The target is a ferredoxin: MAKYKIEHDRPGCIGCGACARACPENWEMAKDGKSKCKKTSISQEEYKCNKKAADGCPVNVIHIKDDKGKKII

The starting binder is a nanobody: EVQLVESGGGLVQPGGSLTLSCAASGSISSFDFLAWYRQAPGKKRELVAGIYSDGPLRYMDSVKGRFTISRDNAKNSVYLQMNSLRAEDTAVYYCAAFLFSDRPGHYWGQGTLVTVSS

Predicted complex (target, then binder):
């Protein structure tokens, strides 16, 4: 059951790959040199990995909201 | 706080080589990712090459086999060896250093211009 939504400000991504290393299950590097997530709607069980990706972004372009739209990260 | 200063840019002919250097004012061993970016006029800044603190390297596809990133922790320096240069490599090149995890941060040099022209 989806509990969270990921919002990725991709134009601001610098391509460092921190998110893909932190959460390879849901984050990968695309051909344009920026990261992308595989799923933007994630379950409670998927949250911890994606939280690591968001918290570790050096330019803070990965955000997570709950199922009511409240910004968590 | 660390300061990064690039050097080694200049004018070079297609097919030529150039070595860029990036001197840090402090230790580079604690950074999670050290990298070179470039920005051509009218274009967005893009990652050219990077090195993670645990060793893995990254290169953009168009520079693989031509460019080599390296570092010397004792000299607090990062290098970019650029071989087989092309006109499309013309850009301002920036040295950058990044901290991930619980203390994210990013540091940038002022840039050094590389012009590849016949």
């Amino acid at each position: 059951m989806a509990k969270y939504k990921i919002e990725h400000d991709r134009p601001g991504c610098i391509g460092c790959g921190a998110c893909a290393r932190a959460c390879p299950e849901n984050w990968e590097m695309a051909k344009d040199g920026k990261s992308k997530c595989k799923k933007t709607s994630i379950s409670q069980e998927e949250y911890k990995c994606n939280k690591k990706a968001a918290d570790g972004c050096p330019v803070n372009v990965i955000h997570i909201k709950d199922d009511k739209g409240k910004k968590i990260i | 706080e660390v300061q990064l200063v690039e050097s080694g840019g200049g004018l070079v002919q297609p097919g030529g080589s150039l070595t860029l250097s990036c001197a840090a004012s402090g230790s580079i061993s604690s950074f999670d990712f050290l990298a070179w970016y470039r920005q051509a006029p009218g274009k967005k800044r893009e990652l050219v090459a990077g090195i993670y603190s645990d060793g893995p390297l990254r290169y953009m596809d168009s520079v693989k086999g031509r460019f080599t990133i390296s570092r010397d922790n004792a000299k607090n320096s990062v290098y970019l060896q650029m071989n087989s240069l092309r006109a499309e490599d013309t850009a301002v090149y920036y040295c950058a250093a990044f901290l991930f995890s619980d203390r994210p941060g990013h540091y940038w040099g002022q840039g050094t211009l590389v012009t590849v022209s016949s």

The site centres on two target loops, Ile14 to Gly17 and Cys57 to Asn60, with Ala18 and Arg21 on an adjoining helix. The nanobody meets it with all three of its binding loops (CDR1, CDR2 and CDR3) and with Tyr37 of its framework. Residues are numbered sequentially along each chain, not by an antibody scheme. Every structure and every effect on binding described here comes from computation rather than experiment. Each mutant is made from, and compared with, the best design so far, called the reference.

Binder His106, in CDR3, rests against target Val59. Does mutating histidine 106 to alanine undermine what the starting design already does well?

No, it builds on it: predicted binding improves, and this mutant becomes the reference. Ala106 only grazes target Pro58 and Val59, so the histidine's bulk or polarity may cost more than its contact is worth.

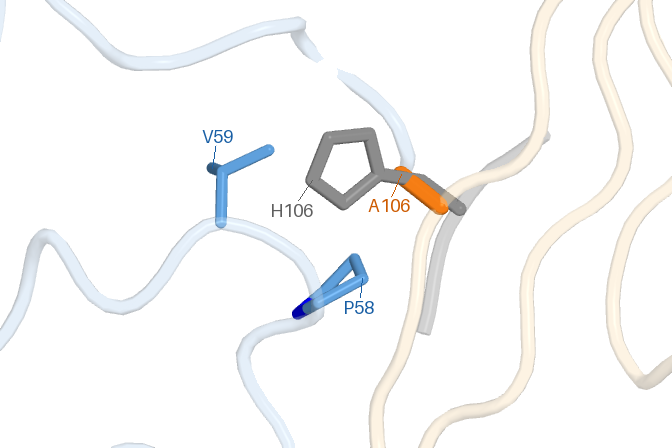
Histidine 106 to alanine beside target Pro58 and Val59, with the old side chain gray, the new one orange and target residues blue. Here and below, any dashes link polar atoms that lie close in one sampled model; the text follows the consensus of the predictions, so the two can differ.

Binder Tyr52, in CDR2, hydrogen-bonds to the backbone of target Cys16 and lies against Arg21, while Gly105, in CDR3, brushes target Pro58. Suppose we mutate tyrosine 52 to tryptophan and glycine 105 to isoleucine. Is that an upgrade?

No, it is a large predicted downgrade. The mutant cannot be placed on the target with confidence. Both mutations add bulk, and this pair alone cannot show which is responsible.

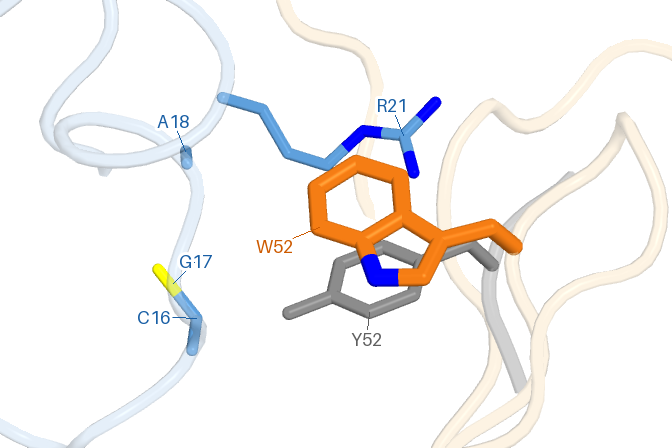
Tyrosine 52 to tryptophan, with target Cys16, Gly17, Ala18 and Arg21.

Binder Leu57, in CDR2, and Arg103, in CDR3, make no lasting contact with the target. Do leucine 57 to arginine and arginine 103 to asparagine add up to a gain or a loss?

Neither: computed binding is about the same, and the reference stays. The new side chains do not engage the target either, which probably explains the indifference.

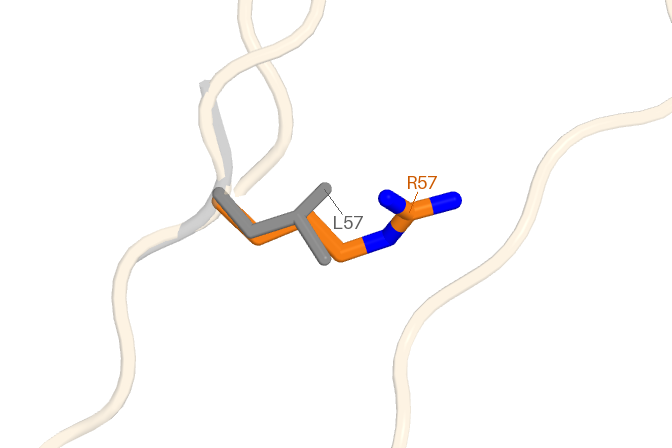
Leucine 57 to arginine, with no target residue near enough to draw.

In CDR3, binder Phe98 presses on target Ile14 and Pro58, and binder Phe100 covers target Cys16, Ala18 and Pro58. Does mutating phenylalanine 98 to leucine and phenylalanine 100 to glycine reduce affinity?

Yes, predicted affinity falls, and the pair is not kept. Leu98 retains both partners, but Gly100 only skims the target from Asp55 to Pro58. Binder Ser101 gains hydrogen bonding to the backbone of target Asp55, apparently too little to replace the packing of a whole ring.

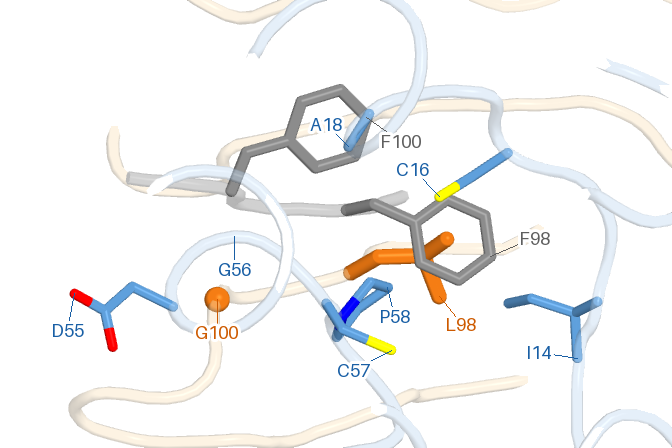
Phenylalanine 98 to leucine and phenylalanine 100 to glycine, with target Ile14, Cys16, Ala18 and Asp55 to Pro58.

Binder Arg58, in CDR2, hydrogen-bonds to the backbone of target Gly15 and Cys16, and binder Gly105 lightly touches target Pro58. With arginine 58 to leucine and glycine 105 to glutamine, does binding get stronger?

No, it is predicted to weaken instead. Leu58 scarcely reaches target Gly15, and Gln105 stays at the fringe of target Pro58, although binder Pro104 now leans on target Cys57 and Pro58. A leucine side chain cannot donate hydrogen bonds, a plausible cause, but the glutamine may contribute.

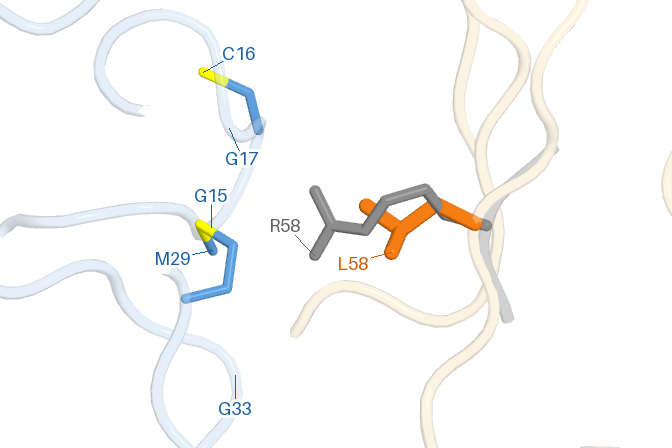
Arginine 58 to leucine, near target Gly15, Cys16, Gly17 and Met29.

Binder Phe98 sits against target Ile14 and Pro58. Does phenylalanine 98 to leucine, on its own, compromise recognition of the target?

No, modelled recognition improves greatly, and this mutant becomes the reference. Leu98 keeps both contacts and adds target Cys16, suggesting that a branched aliphatic side chain fits this hydrophobic patch better than a flat ring. The earlier loss with leucine 98 and glycine 100 together can now be traced to the glycine.

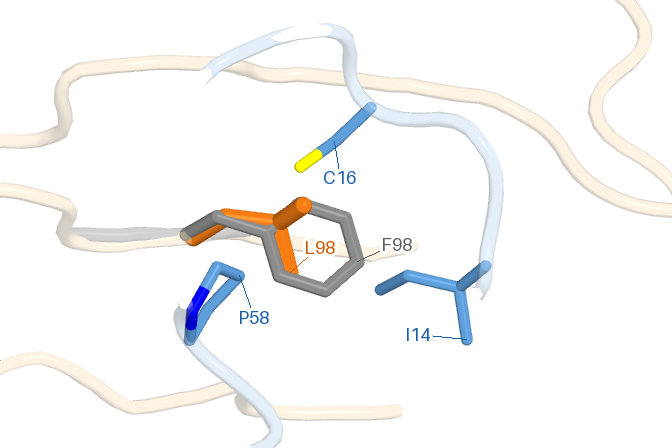
Phenylalanine 98 to leucine, among target Ile14, Cys16 and Pro58.

Binder Phe33, in CDR1, lies on target Cys16, and binder Gly105 grazes target Pro58. Do phenylalanine 33 to histidine and glycine 105 to valine undermine what the reference does well?

Yes, the prediction is far worse. No reliable bound arrangement emerges. A polar ring may suit the cysteine poorly, or valine may strain CDR3, but the two effects cannot be separated.

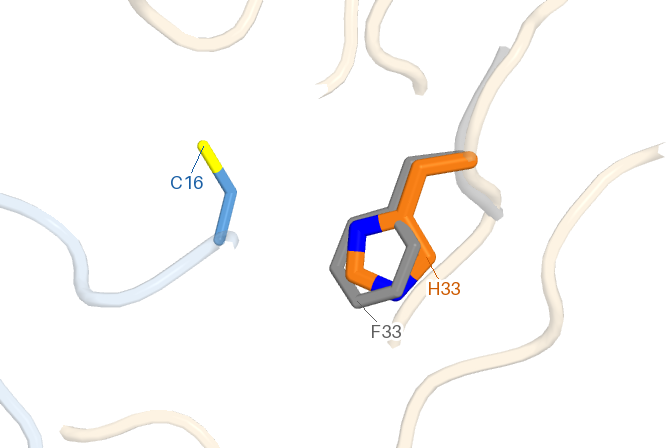
Phenylalanine 33 to histidine beside target Cys16, with the mutant laid onto the reference's pose.

Binder Arg58 donates hydrogen bonds to the target backbone at Gly15 and Cys16. Suppose the mutation is arginine 58 to lysine. Is that an upgrade?

No, it is a computed downgrade. Lys58 makes only glancing contact with target Gly15, Cys16 and Met29, and the hydrogen bonds are gone. Positive charge alone seems insufficient: arginine's longer reach and broad guanidinium group probably let it span neighbouring backbone carbonyls.

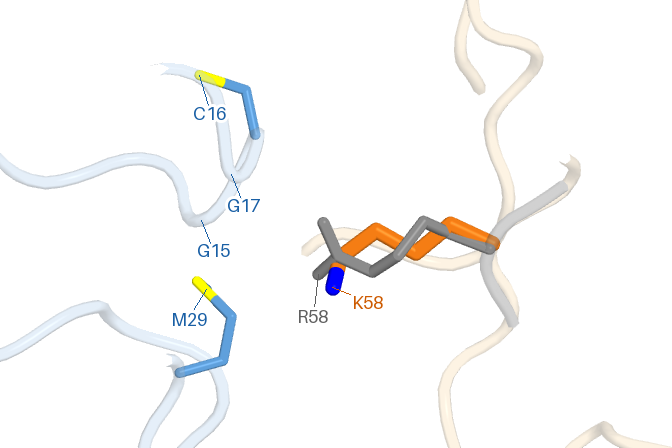
Arginine 58 to lysine, with target Gly15, Cys16, Gly17 and Met29.

Binder Gly105 has only faint contact with target Pro58. Is glycine 105 to glutamate a gain or a loss for binding?

Neither, by the prediction, so the reference is unchanged. Glu105 touches the proline just as faintly. Binder Pro104 gains contact with target Cys57 while binder Leu98 loses its packing against target Pro58, shifts that may offset each other.

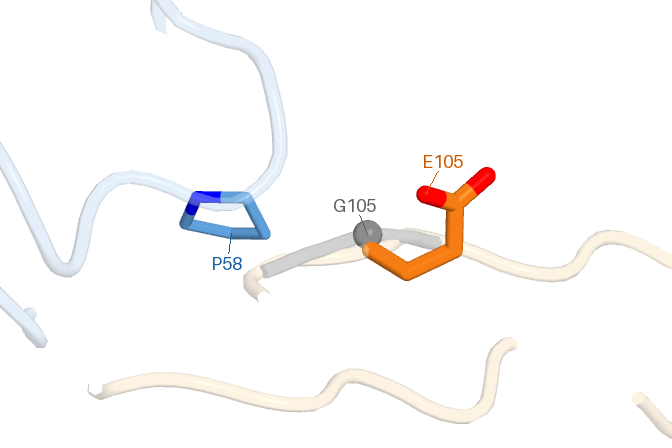
Glycine 105 to glutamate, next to target Pro58.

Binder Leu98 nestles among target Ile14, Cys16 and Pro58, and binder Gly105 skims that same proline. Do leucine 98 to phenylalanine and glycine 105 to lysine reduce affinity?

Yes, affinity is expected to decrease. Phe98 holds target Ile14 and Pro58 but misses Cys16. Lys105 hardly meets the proline, and binder Pro104 settles against target Cys57 and Pro58. The returning ring is the likelier cause, given the earlier single mutation at position 98.

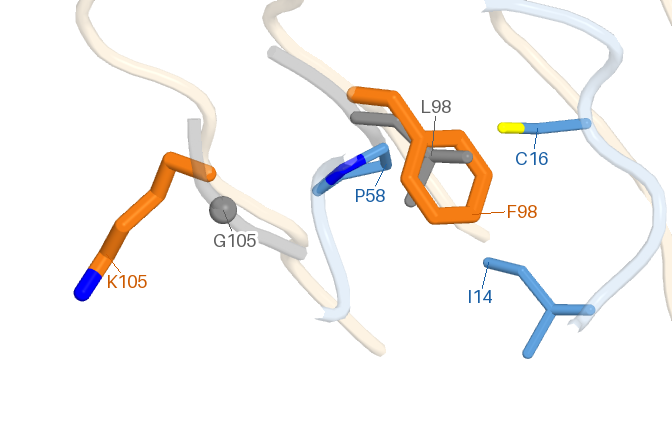
Leucine 98 to phenylalanine and glycine 105 to lysine, with target Ile14, Cys16 and Pro58.

Binder Tyr52 hydrogen-bonds to the backbone of target Cys16 and rests on Arg21. If the only mutation is tyrosine 52 to tryptophan, does binding get stronger?

No, predicted binding weakens sharply. Trp52 lies against target Gly17, Ala18 and Arg21 but forms no bond to Cys16. Broader packing apparently cannot replace a well-placed hydroxyl. This mutation could also be enough to explain the earlier loss alongside isoleucine 105.

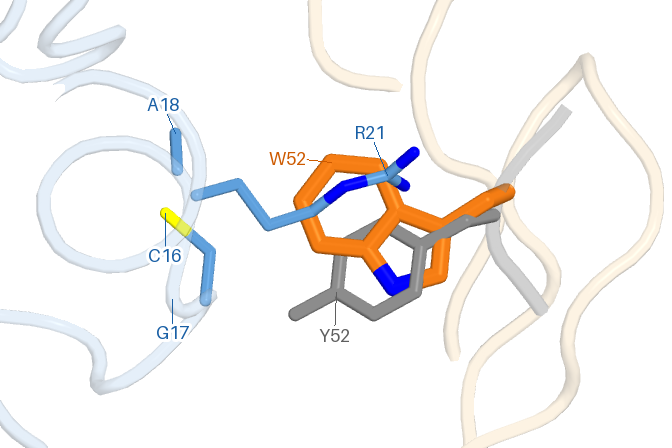
Tyrosine 52 to tryptophan, beside target Cys16, Gly17, Ala18 and Arg21.

Binder Gly105 just reaches target Pro58. Does glycine 105 to lysine, by itself, compromise recognition?

No, computed recognition is essentially unaffected, and the reference keeps its glycine. Lys105 remains peripheral, while binder Pro104 picks up target Cys57. With either charge tolerated, the side chain at 105 probably contributes little. This also points to phenylalanine 98 as the cause of the loss when it accompanies this lysine.

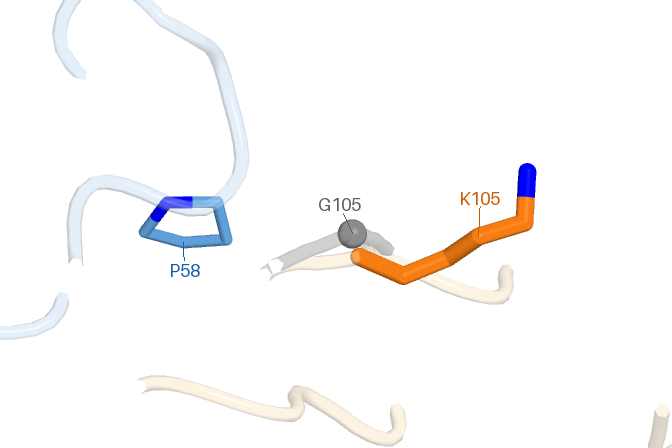
Glycine 105 to lysine, next to target Pro58.

Binder Leu98 contacts target Ile14, Cys16 and Pro58. Does leucine 98 to tyrosine undermine the reference's hold on the target?

Yes, severely, according to the prediction. The modelling yields no trustworthy complex, so there are no contacts to inspect. Phenylalanine already fares worse than leucine here, and tyrosine may compound the misfit by pushing a hydroxyl into a nonpolar patch.

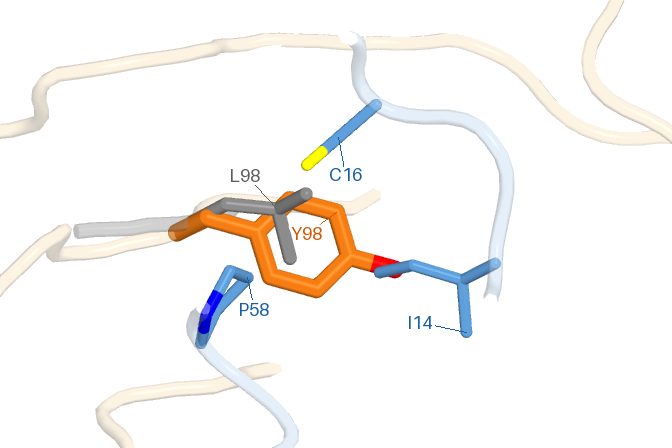
Leucine 98 to tyrosine, with target Ile14, Cys16 and Pro58.

Binder Phe33 leans on target Cys16. Suppose we mutate phenylalanine 33 to valine. Is that an upgrade?

No, it is a steep predicted downgrade. Val33 makes no stable contact, binder Arg58 loses its hydrogen bond to target Cys16, and binder Leu98 comes away from target Cys16 and Pro58. The large ring seems both to reach the target and to keep neighbouring contacts in place.

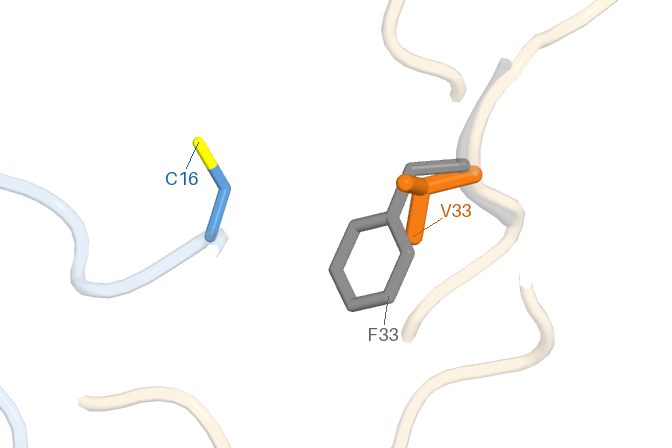
Phenylalanine 33 to valine, beside target Cys16.

Binder Phe100 spreads over target Cys16, Ala18 and Pro58. Is phenylalanine 100 to histidine a gain or a loss?

It is a large loss in computed binding. His100 touches the same residues, so the contacts do not explain the result. Perhaps the smaller, more polar ring is a poor match for this nonpolar surface.

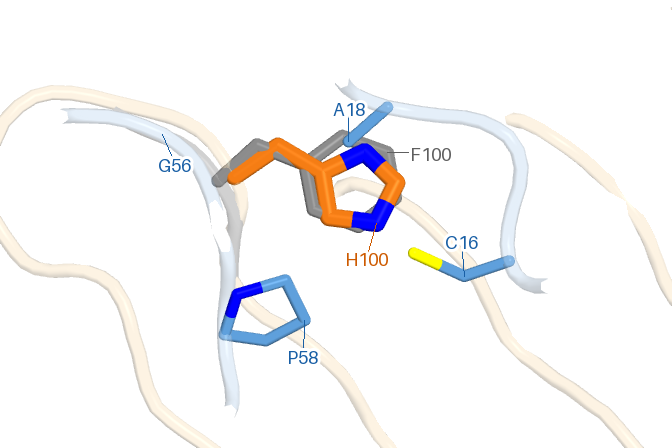
Phenylalanine 100 to histidine, with target Cys16, Ala18, Gly56 and Pro58.

With binder Phe100 still against target Cys16, Ala18 and Pro58, does phenylalanine 100 to tyrosine reduce affinity?

Yes, predicted affinity drops a long way. Tyr100 keeps target Ala18 and Pro58 but trades Cys16 for Gly56. The added hydroxyl may displace the ring or be costly to bury. Taken with glycine and histidine, this suggests a need for both bulk and a fully nonpolar side chain.

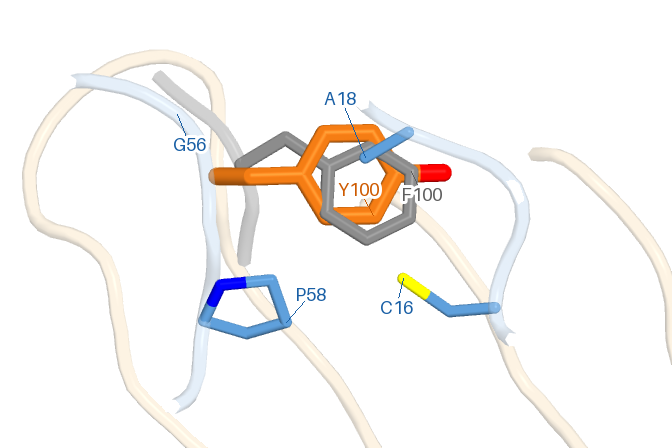
Phenylalanine 100 to tyrosine, with target Cys16, Ala18, Gly56 and Pro58.

In CDR3, binder Ser101 brushes target Asp55, and binder Pro104 rests on target Gly56. With serine 101 to histidine and proline 104 to arginine, does binding get stronger?

Yes, it is predicted to strengthen, and this mutant becomes the reference. The new side chains touch little: His101 grazes target Asp55 and Gly56, and Arg104 grazes target Pro58. However, binder Arg103 now lies against target Asp55 and Asn60, and binder Gly105 forms a backbone-to-backbone hydrogen bond with target Pro58. The gain may come from a reshaped loop, though neither mutation can be credited alone.

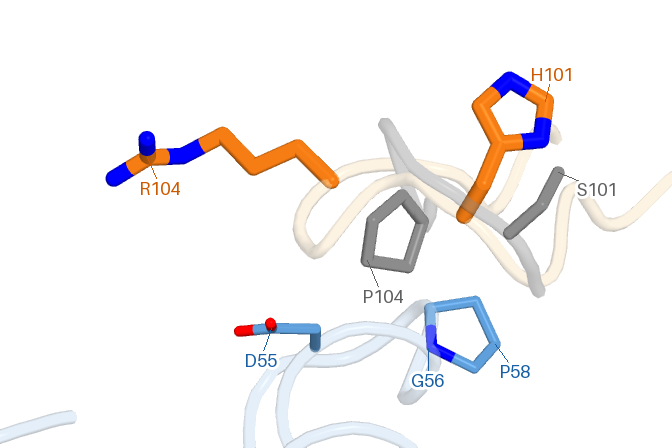
Serine 101 to histidine and proline 104 to arginine near target Asp55, Gly56 and Pro58, with the old binder laid onto the new pose.

Binder Tyr52 engages target Arg21 and the backbone of Cys16, while binder His101 skims target Asp55 and Gly56. Do tyrosine 52 to isoleucine and histidine 101 to serine compromise recognition?

Yes, modelled recognition suffers badly, and the reference stays. No dependable binding geometry is found. Isoleucine, like tryptophan, lacks the tyrosine hydroxyl, making position 52 the likelier cause, although the serine's share is unknown.

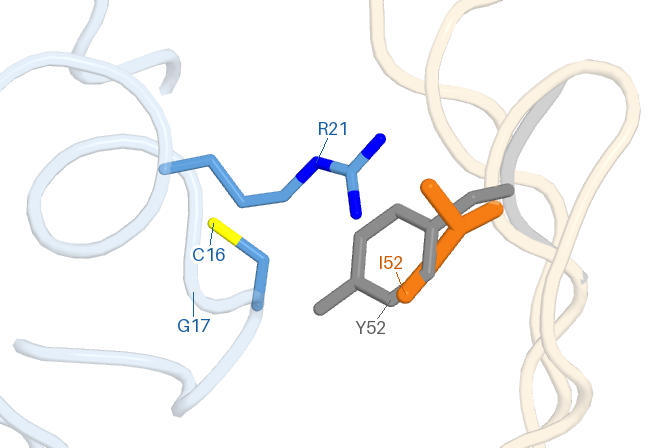
Tyrosine 52 to isoleucine near target Cys16, Gly17 and Arg21, with the mutant laid onto the reference's pose.

The best design overall combines phenylalanine 98 to leucine, serine 101 to histidine, proline 104 to arginine and histidine 106 to alanine, and is predicted to bind far better than the start. Its sequence is: EVQLVESGGGLVQPGGSLTLSCAASGSISSFDFLAWYRQAPGKKRELVAGIYSDGPLRYMDSVKGRFTISRDNAKNSVYLQMNSLRAEDTAVYYCAALLFHDRRGAYWGQGTLVTVSS

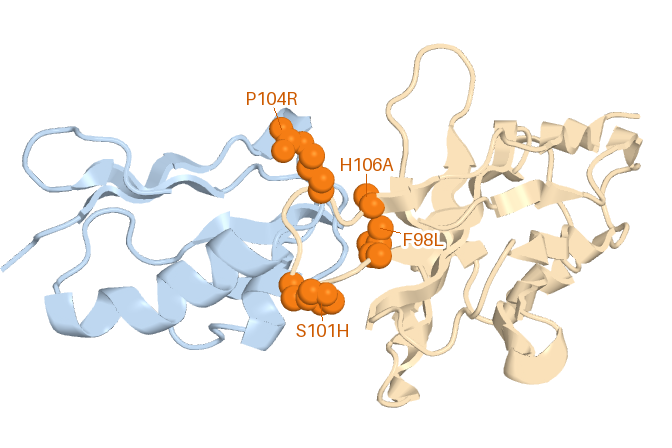
The whole final complex, with the target pale blue, the binder pale orange and the side chains that differ from the start as orange spheres.

The predictions favor a binder that covers target Ile14, Cys16, Ala18 and Pro58 with closely fitted nonpolar side chains: phenylalanine at 33, leucine at 98 and phenylalanine at 100. Around these, they favor Tyr52 and Arg58 as hydrogen-bond donors to the target backbone at Gly15 and Cys16. In the final model, binder Tyr37 and Trp108 also contact target Ile14, and binder Asp54 forms a salt bridge with target Arg21, though no mutant tests them.

At the edge of the site, the predictions favor alanine over histidine at 106, and His101 together with Arg104. In that loop, binder Arg103 forms a salt bridge with target Asp55, and the backbone of binder Gly105 bonds to target Pro58. Adding charge at 105 brings no computed benefit in the earlier loop. What they argue against is an aromatic ring at 98, a small or polar residue at 100, a short side chain at 33, and replacements at 52 or 58 that give up hydrogen bonds to the target's backbone.